Fitting a Nanobody to the Helical Face of an HPt Domain

The site on this target, an HPt domain-containing protein from the Terrabacteria group, posed a problem of mixed chemistry. Its helices placed charged side chains beside histidines, aromatic rings, methionines and glycines, so a binder had to cover nonpolar surface while satisfying the polar groups around it. The binder was a nanobody, numbered here sequentially along its chain. All structures and effects described were computed predictions for the interface, and none was measured.

Target sequence: MDREQQVKLNFLEEAEAYYDRMESALLGGRQGDGDASNLDEVLRAAHSIKGGAAMMGFTPLSRVAHRLEDFLKILRARHGLAPLATDLETLLLQGVDSLRRVNQQHRLGRVVEESWLEREVYPPLRH

Starting nanobody: QVQLVESGGGLVQAGGSLRLSCAASGYTDDIDNMGWFRQAPGKEREGVAAMLFYFNTALYADSVKGRFTISRDKGKNTVYLQMDSLKPEDTATYYCAADVWDSDGDGWDHWGQGTQVTVSS

This is the structural model for those sequences.
């Protein structure tokens, strides 16, 4: 694998740490400190991944990050600083897992079809 | 509102170097990513390099890896693109762009006016 291919794979490998940070922020958001800032952290992370994936040409990954960003914006508007209900936390964790699943498809060199995204990824993010 | 001003373009011989700067002003606390795109005549605009501020990570297009380095000066809201080992195919208008938090678009919605880089053989 030449140096240019190694850099693209490094982005996808580094992105695993991004998903870990998002998950940790979601699980820690039930603590008193940082509840609103934890949701804002996850939202800013999703926004950042959307931009990075778009520049690197990982359009499916960018689209999933965009959907998660939209969902997080709705939750922020509805809940403000309040702790999230467990079912909403579960949906957000499923959203992060959707990023991991698409990220893994890219790492395996697979073409991520829009039909696969519609069936397997987008339904949890529609709400 | 965010305004972006590029500088540092010019004419250089192949193998040479240039350093581009992009200074951001306005409501800059909401910038999550800054980066460089380029467009040669008759071609589509393409991403060159980006800094993801939240993750403190640099990204590069395959065509410039190992030759270009993006960096930032957070105190001045400025990003730099160090371009080394320039080739004639790097000739393009280079645009600074910003990805502002809480924008409703597809991202990369703030753009500078562009600076010309011309690499002669």
């Amino acid at each position: 694998m030449d140096r240019e291919q190694q850099v693209k794979l490094n982005f996808l490998e580094e992105a695993e740490a991004y998903y870990d940070r998002m998950e940790s922020a979601l699980l820690g958001g039930r603590q008193g400190d940082g509840d609103a800032s934890n949701l804002d952290e996850v939202l800013r992370a999703a926004h950042s991944i959307k931009g990075g994936a778009a520049m690197m040409g990982f359009t499916p990954l960018s689209r999933v990050a965009h959907r998660l960003e939209d969902f997080l914006k709705i939750l922020r508007a509805r809940h403000g600083l309040a702790p999230l209900a467990t079912d909403l936390e579960t949906l957000l964790l499923q959203g992060v897992d959707s990023l991991r699943r698409v990220n893994q498809q890219h790492r395996l060199g697979r073409v991520v079809e829009e039909s696969w995204l519609e069936r397997e990824v987008y339904p949890p993010l529609r709400h | 509102q965010v305004q972006l001003v590029e500088s540092g373009g010019g004419l250089v011989q192949a193998g040479g170097s240039l350093r581009l700067s992009c200074a951001a002003s306005g409501y800059t606390d909401d910038i999550d990513n800054m980066g460089w795109f380029r467009q040669a005549p008759g071609k589509e605009r393409e991403g060159v390099a980006a800094m993801l501020f939240y993750f403190n990570t640099a990204l590069y297009a395959d065509s410039v890896k190992g030759r270009f380095t993006i960096s930032r000066d957070k105190g001045k809201n400025t990003v730099y693109l160090q371009m080394d080992s320039l080739k004639p195919e790097d000739t393009a208008t280079y645009y600074c762009a910003a990805d502002v938090w809480d924008s409703d678009g597809d991202g990369w919605d703030h753009w500078g006016q562009g600076t010309q880089v011309t690499v002669s053989s």

In the starting model, the binder's CDR1 met target R44, H47 and S48, CDR2 lay around target Y18, and CDR3 stretched from target G51 and M55 to K73 and R76. Each mutant was built on the best design so far, called the baseline, and compared with it. Replacements always refer to the binder.

The first mutant, N33K+W101L, was predicted to bind far less strongly than the baseline. In CDR1, N33 had hydrogen-bonded to target S48, while in CDR3, W101 had rested against target L43 and R44. The mutant could not be placed reliably on the target, leaving the contribution of each replacement unknown.

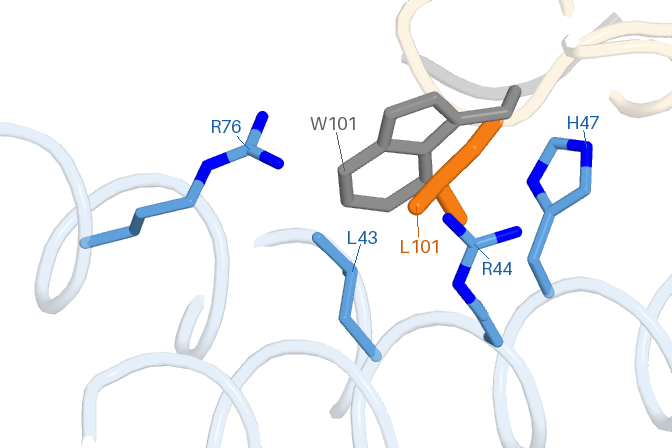
W101L beside target L43, R44, H47 and R76, with the old side chain in gray, the new one in orange and target residues in blue. These views use one predicted model apiece and draw its polar contacts as dashes; the discussion ignores those that don't recur across predictions.

N33D+D104R was classed as strongly affinity-lowering in the prediction. It put a charge on the partner of target S48 and reversed that of CDR3 residue D104, which had formed a salt bridge with target K73. No dependable pose emerged, although repulsion between arginine and lysine was a plausible contributor.

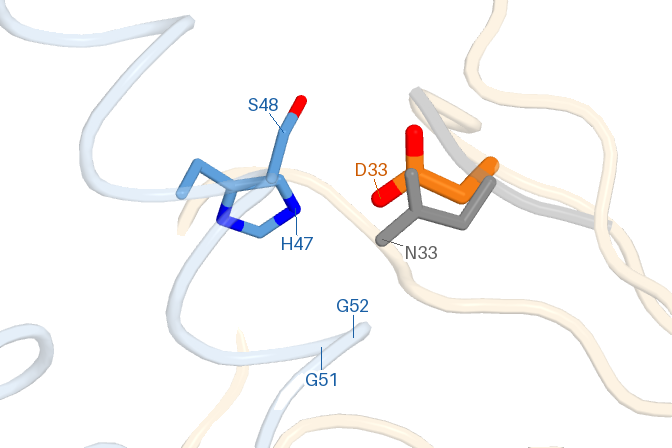
N33D near target H47, S48, G51 and G52.

D32T+W101I helped predicted binding. In CDR1, T32 gave up the aspartate's salt bridge with target R44 but kept a hydrogen bond to H47. I101 retained contact with target L43 and R44, added H47, and bonded through its backbone to K73, suggesting that a compact branched side chain fitted better than an indole. Elsewhere, binder D62 gained a salt bridge with target R3, and binder D99 lost its bond to H47. The pair shared the credit and entered the baseline.

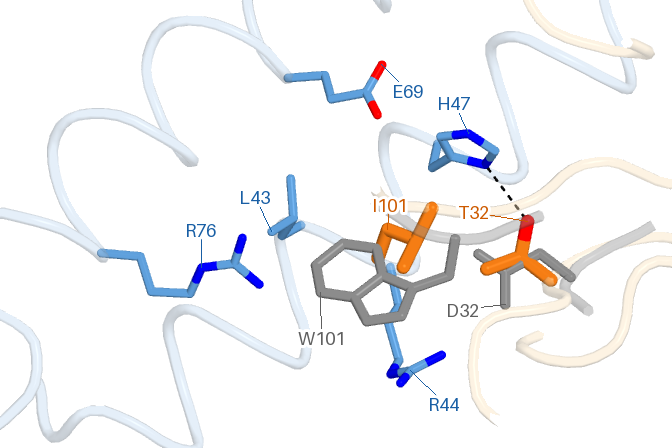
W101I and D32T with target L43, R44, H47, E69 and R76.

For S103E+W108Q, the calculations pointed to a large loss in affinity. Both positions lay in CDR3, where the backbone of S103 had bonded to target K73, and W108 had covered target G51 and M55 while hydrogen-bonding to the G51 backbone. Glutamine can donate a hydrogen bond but lacks a broad nonpolar face. Without a trustworthy model of the complex, this explanation remained tentative.

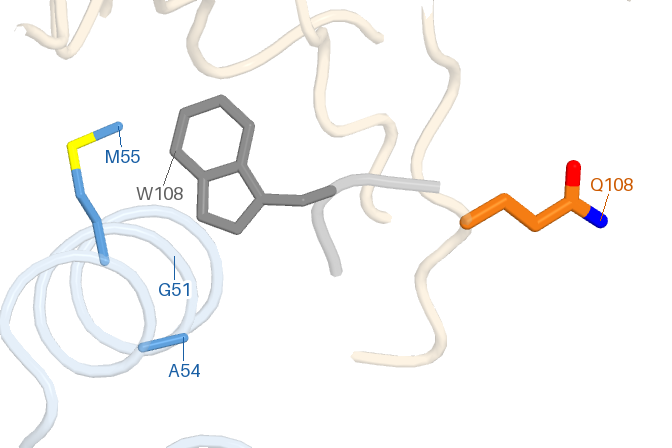
W108Q, laid onto the earlier design's pose, with target G51, A54 and M55.

The L52N+W108Q mutant was expected to bind much less tightly than the baseline. It again removed the tryptophan, and also put a polar amide in place of the CDR2 leucine that had touched target Y18. Its binding mode was unresolved, and either loss of nonpolar surface could have been responsible.

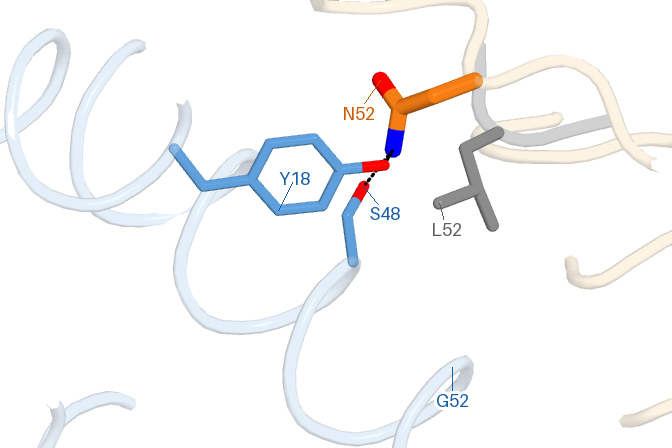
L52N near target Y18, S48 and G52.

The sequence containing I101V+D102S bound with essentially unchanged tightness in the model. V101 kept the contacts with target L43 and H47 and the backbone bond to K73, but no longer reached R44. Binder D102 had only grazed target K73 in this baseline, and serine made no lasting contact, so little appeared to have been surrendered. The baseline was retained.

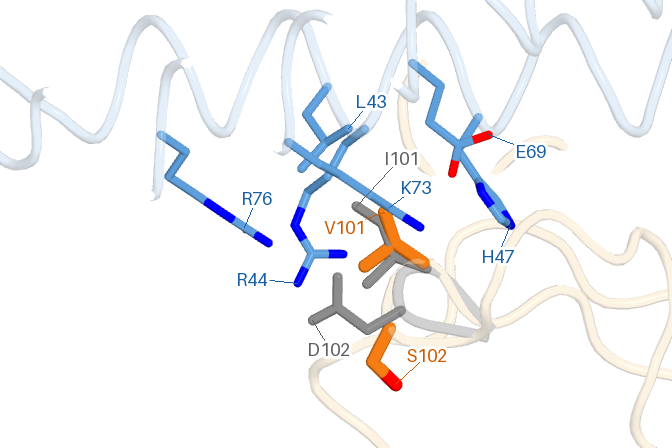
I101V and D102S with target L43, R44, H47, K73 and R76.

When D30E+L59F was assessed, its computed binding was far weaker than the baseline's. D30 in CDR1 had merely brushed target R44, whereas L59 in CDR2 had nestled against target F11, G52 and M56. A rigid ring may have been too bulky for that patch, but the pose was too uncertain to confirm this.

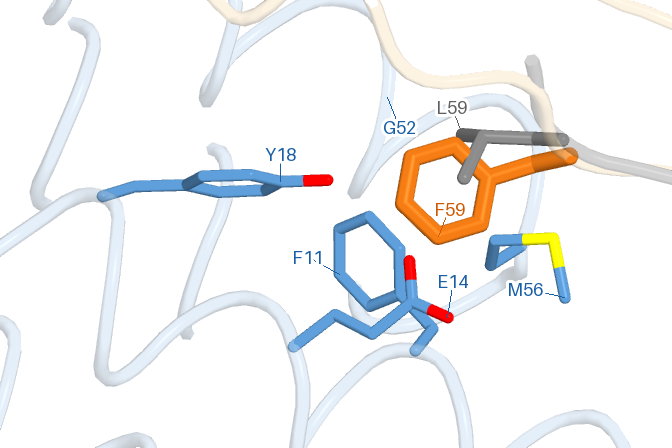
L59F among target F11, E14, Y18, G52 and M56.

T32F+W108F was predicted to lower affinity sharply. Phenylalanine could reproduce neither the hydrogen bond from T32 to target H47 nor that from the W108 indole to the target G51 backbone. No reliable complex was obtained, so the importance of either bond could only be inferred.

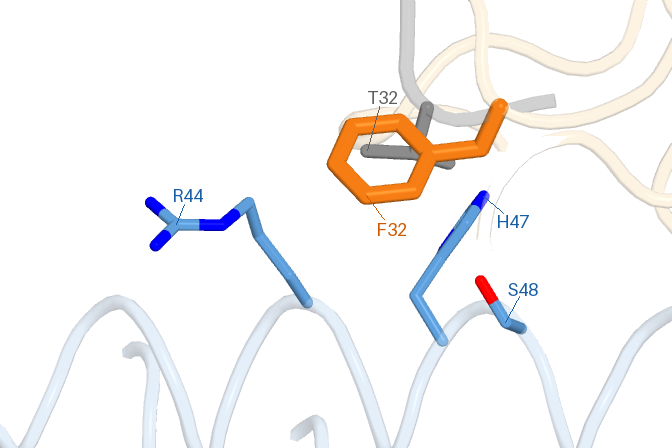
T32F beside target R44, H47 and S48.

F55L+D102E improved modelled binding. In CDR2, F55 had spread over target Y18, R21, A45, S48 and I49, whereas leucine settled against A17, Y18 and R21. The longer acid at position 102 formed a salt bridge with target R76, which aspartate had not made in this baseline. Binder L52, Y54 and T57 also gained contacts, with target G52, Y18 and E14 respectively, although binder N33 lost a bond to the S48 backbone. The salt bridge, the reseated loop or both may have helped, and both replacements were carried forward.

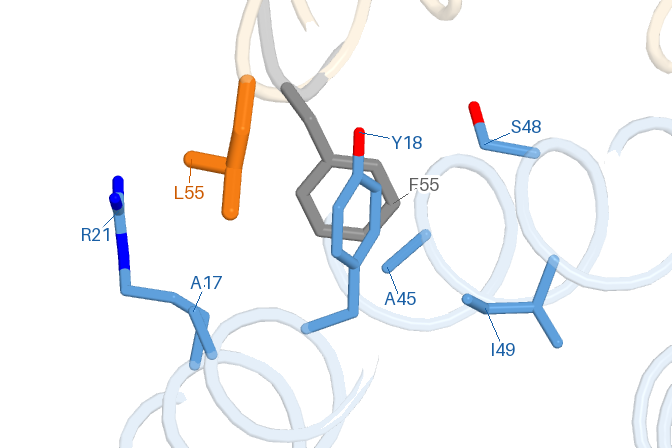
F55L with target A17, Y18, R21, A45, S48 and I49.

The likely result of T32G+L52W was a large drop in computed affinity. Glycine removed the side chain that had leaned on target H47, while tryptophan added considerable bulk where L52 had fitted against target Y18 and G52. A gap or crowding could each explain why no convincing pose was found.

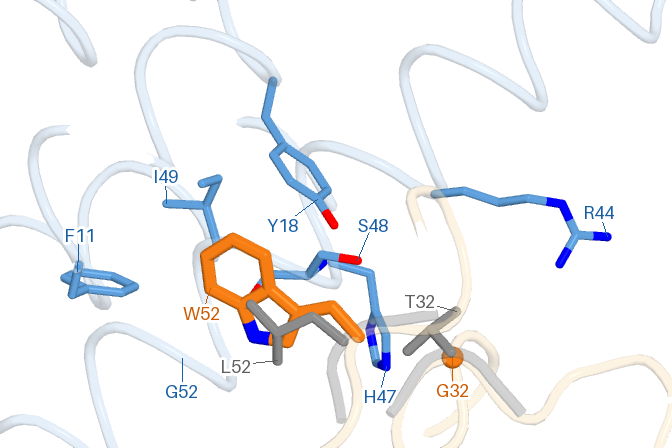
L52W and T32G with target Y18, R44, H47, S48 and G52.

The Y54L+A58I mutant, altered only in CDR2, was predicted to bind more tightly than the baseline. L54 kept contact with target Y18 and A45 but gave up R21 and E41, including the tyrosine's hydrogen bond to E41. Neither alanine nor isoleucine at position 58 touched the target steadily. Binder D106 gained a hydrogen bond to target H66, while binder N33 lost its bond to S48 and L55 left R21. These contacts did not readily explain the gain. The pair joined the baseline.

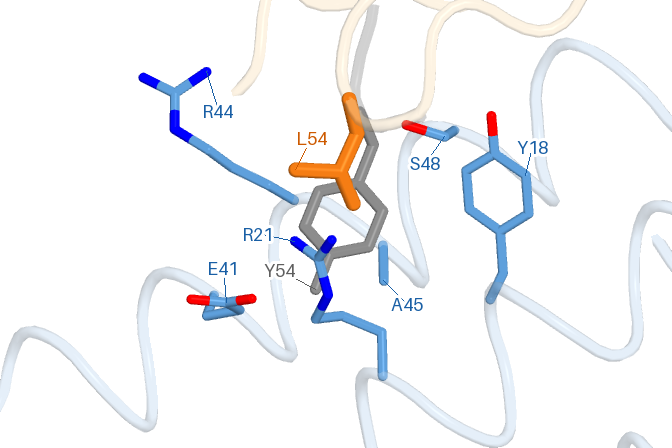
Y54L with target Y18, R21, E41, R44 and A45.

The sequence containing L59Y+D104I bound far more loosely in the prediction. Y59 still met target F11 and M56 but lost G52. I104 made no steady contact, and the bonds to target H66 from the binder's residue 104 backbone and from D106 both disappeared. Renewed bonds from binder N33 to target S48 evidently did not compensate, though the damage could not be assigned to one replacement.

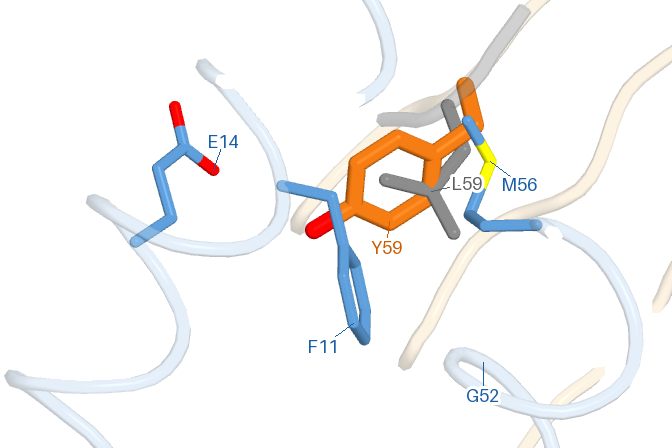
L59Y near target F11, E14, G52 and M56.

Assessed alone, T57I was predicted to bind much less strongly than the baseline. Both residues at this CDR2 position lay against target E14 and Y18, but only threonine hydrogen-bonded to Y18. New contacts from binder N33 to S48, and from the L55 backbone to Y18, did not rescue the mutant. The hydroxyl therefore seemed important in this polar setting.

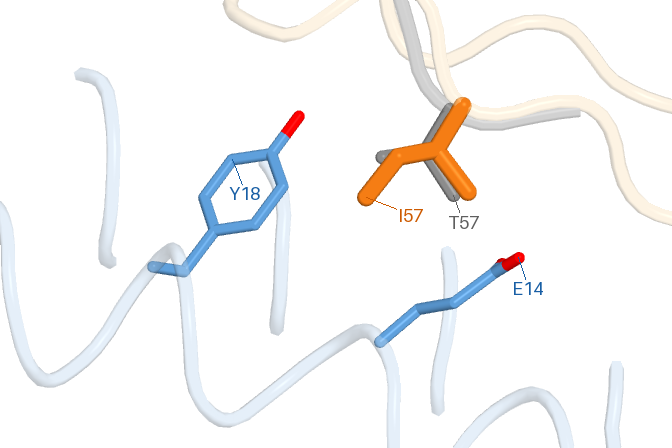
T57I against target E14 and Y18.

D99F+I101W was also computed to be strongly affinity-lowering. In CDR3, D99 had only skimmed target H47 and G51, and phenylalanine pressed against both as well as K50. However, restoring W101 lost the contact with H47 and the backbone bond to K73. Backbone bonds from binder D29 to target R44 and from binder G105 to target H66 vanished too, suggesting that the added bulk had displaced the loops.

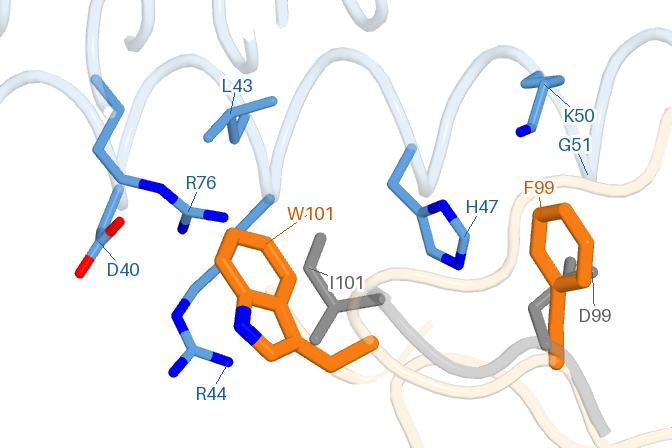
I101W and D99F with target L43, R44, H47, K50 and G51.

D30R+D99T was roughly neutral for predicted binding. Old and new residues alike made only marginal contact, position 30 with target R44 and position 99 with target H47 and G51, which may explain why even a charge reversal was tolerated. Hydrogen bonds gained by CDR1 at H47 and S48 accompanied others lost by CDR3 at K73 and H66. The baseline did not change.

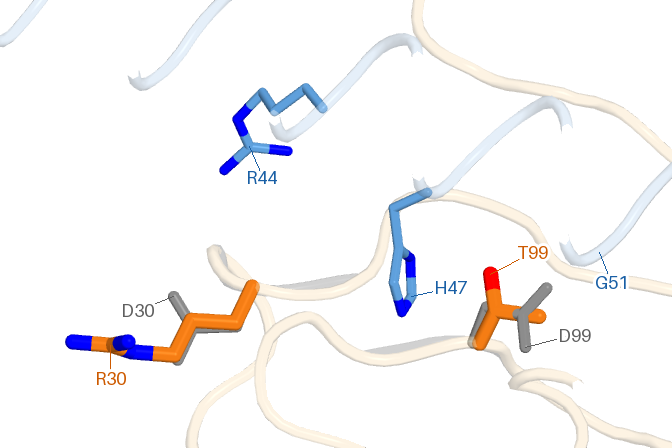
D99T and D30R near target R44, H47 and G51.

For L55I+T57S, the model indicated a large loss in affinity. I55 touched target Y18 and S48 in place of A17 and Y18. S57 kept a hydroxyl yet scarcely reached Y18, and binder L52 and L54 also lost contact with that ring. Threonine's methyl group may have helped to position its hydroxyl, although the altered branching at position 55 could equally have shifted the loop.

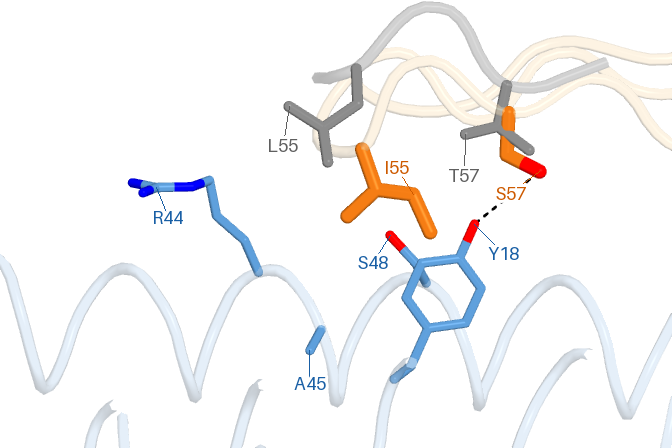
L55I and T57S, with the old binder laid onto the new pose, near target Y18, R44, A45 and S48.

The N33Y mutant was expected to bind more tightly than the baseline. Asparagine had by then only glancing contact with target H47, S48 and G51, whereas tyrosine lay against all of them. Binder T32 and D99 also regained hydrogen bonds to H47. The gain belonged to this single replacement, probably because an uncharged ring filled the space and steadied its neighbours, and it was carried forward.

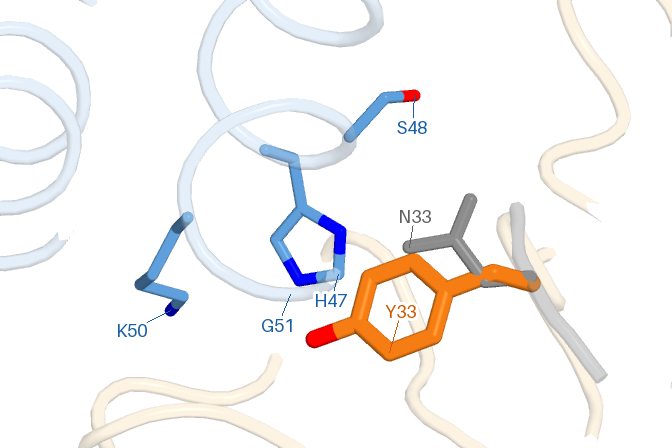
N33Y with target H47, S48, K50 and G51.

The sequence containing L52W+D99S bound much more loosely by prediction. Tryptophan again replaced the leucine against target Y18 and G52, and serine replaced an aspartate that now touched and hydrogen-bonded to target H47. The mutant had no well-defined pose. The repeated decline with L52W suggested crowding, though that replacement was never tested alone.

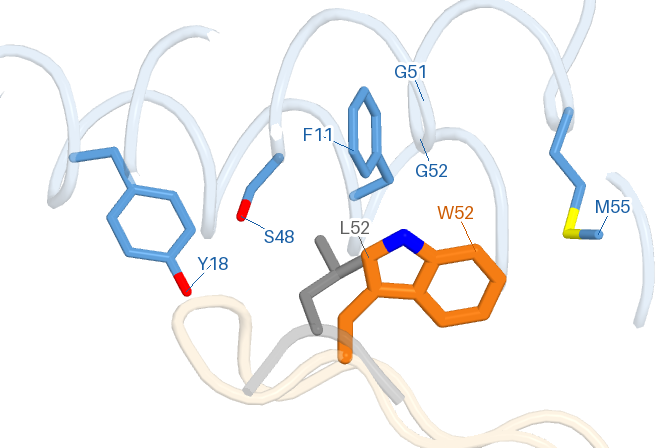
L52W among target F11, Y18, S48, G51, G52 and M55.

The best design overall combined D32T+N33Y+Y54L+F55L+A58I+W101I+D102E. It had a confidently modelled interface and was predicted to bind far better than the starting nanobody.

Final nanobody: QVQLVESGGGLVQAGGSLRLSCAASGYTDDITYMGWFRQAPGKEREGVAAMLFLLNTILYADSVKGRFTISRDKGKNTVYLQMDSLKPEDTATYYCAADVIESDGDGWDHWGQGTQVTVSS

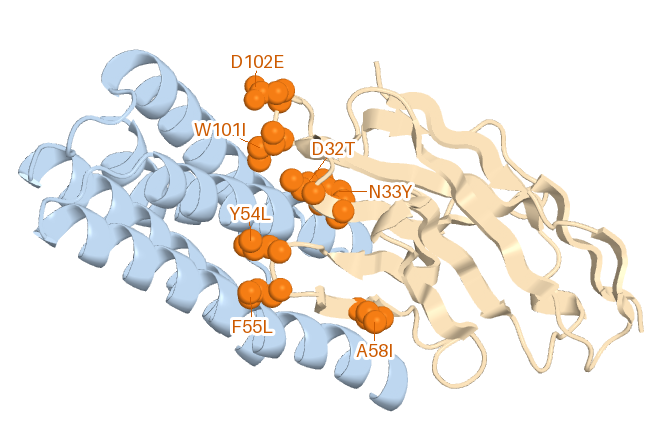
The whole final complex, with the target in pale blue, the binder in pale orange and side chains that differ from the start as orange spheres.

Around target H47, the predictions favored an uncharged aromatic residue at binder position 33, a small hydrogen-bonding residue at 32, and isoleucine or valine at 101, with binder D99 and the V100 backbone supplying further bonds. Around target Y18, they favored leucines at binder positions 52, 54 and 55 and threonine at 57. Binder L59 suited target F11 and M56, while binder W108 covered G51 and M55, the latter together with framework F37 and A50. The target's K73, R76 and H66 were met by binder D104, E102 and D106 respectively, and by the CDR3 backbone at K73 and H66.

The clearest thing to avoid was isoleucine in place of T57. The predictions also weighed against tryptophan or asparagine at 52, aromatic rings at 59, tryptophan at 101, charges at 33, and the loss of D104 or W108, though each of these rested on paired replacements. Overall, the modelled site preferred moderately sized aliphatic side chains against its helices, rings over the open surface at G51, and acids facing its basic edge.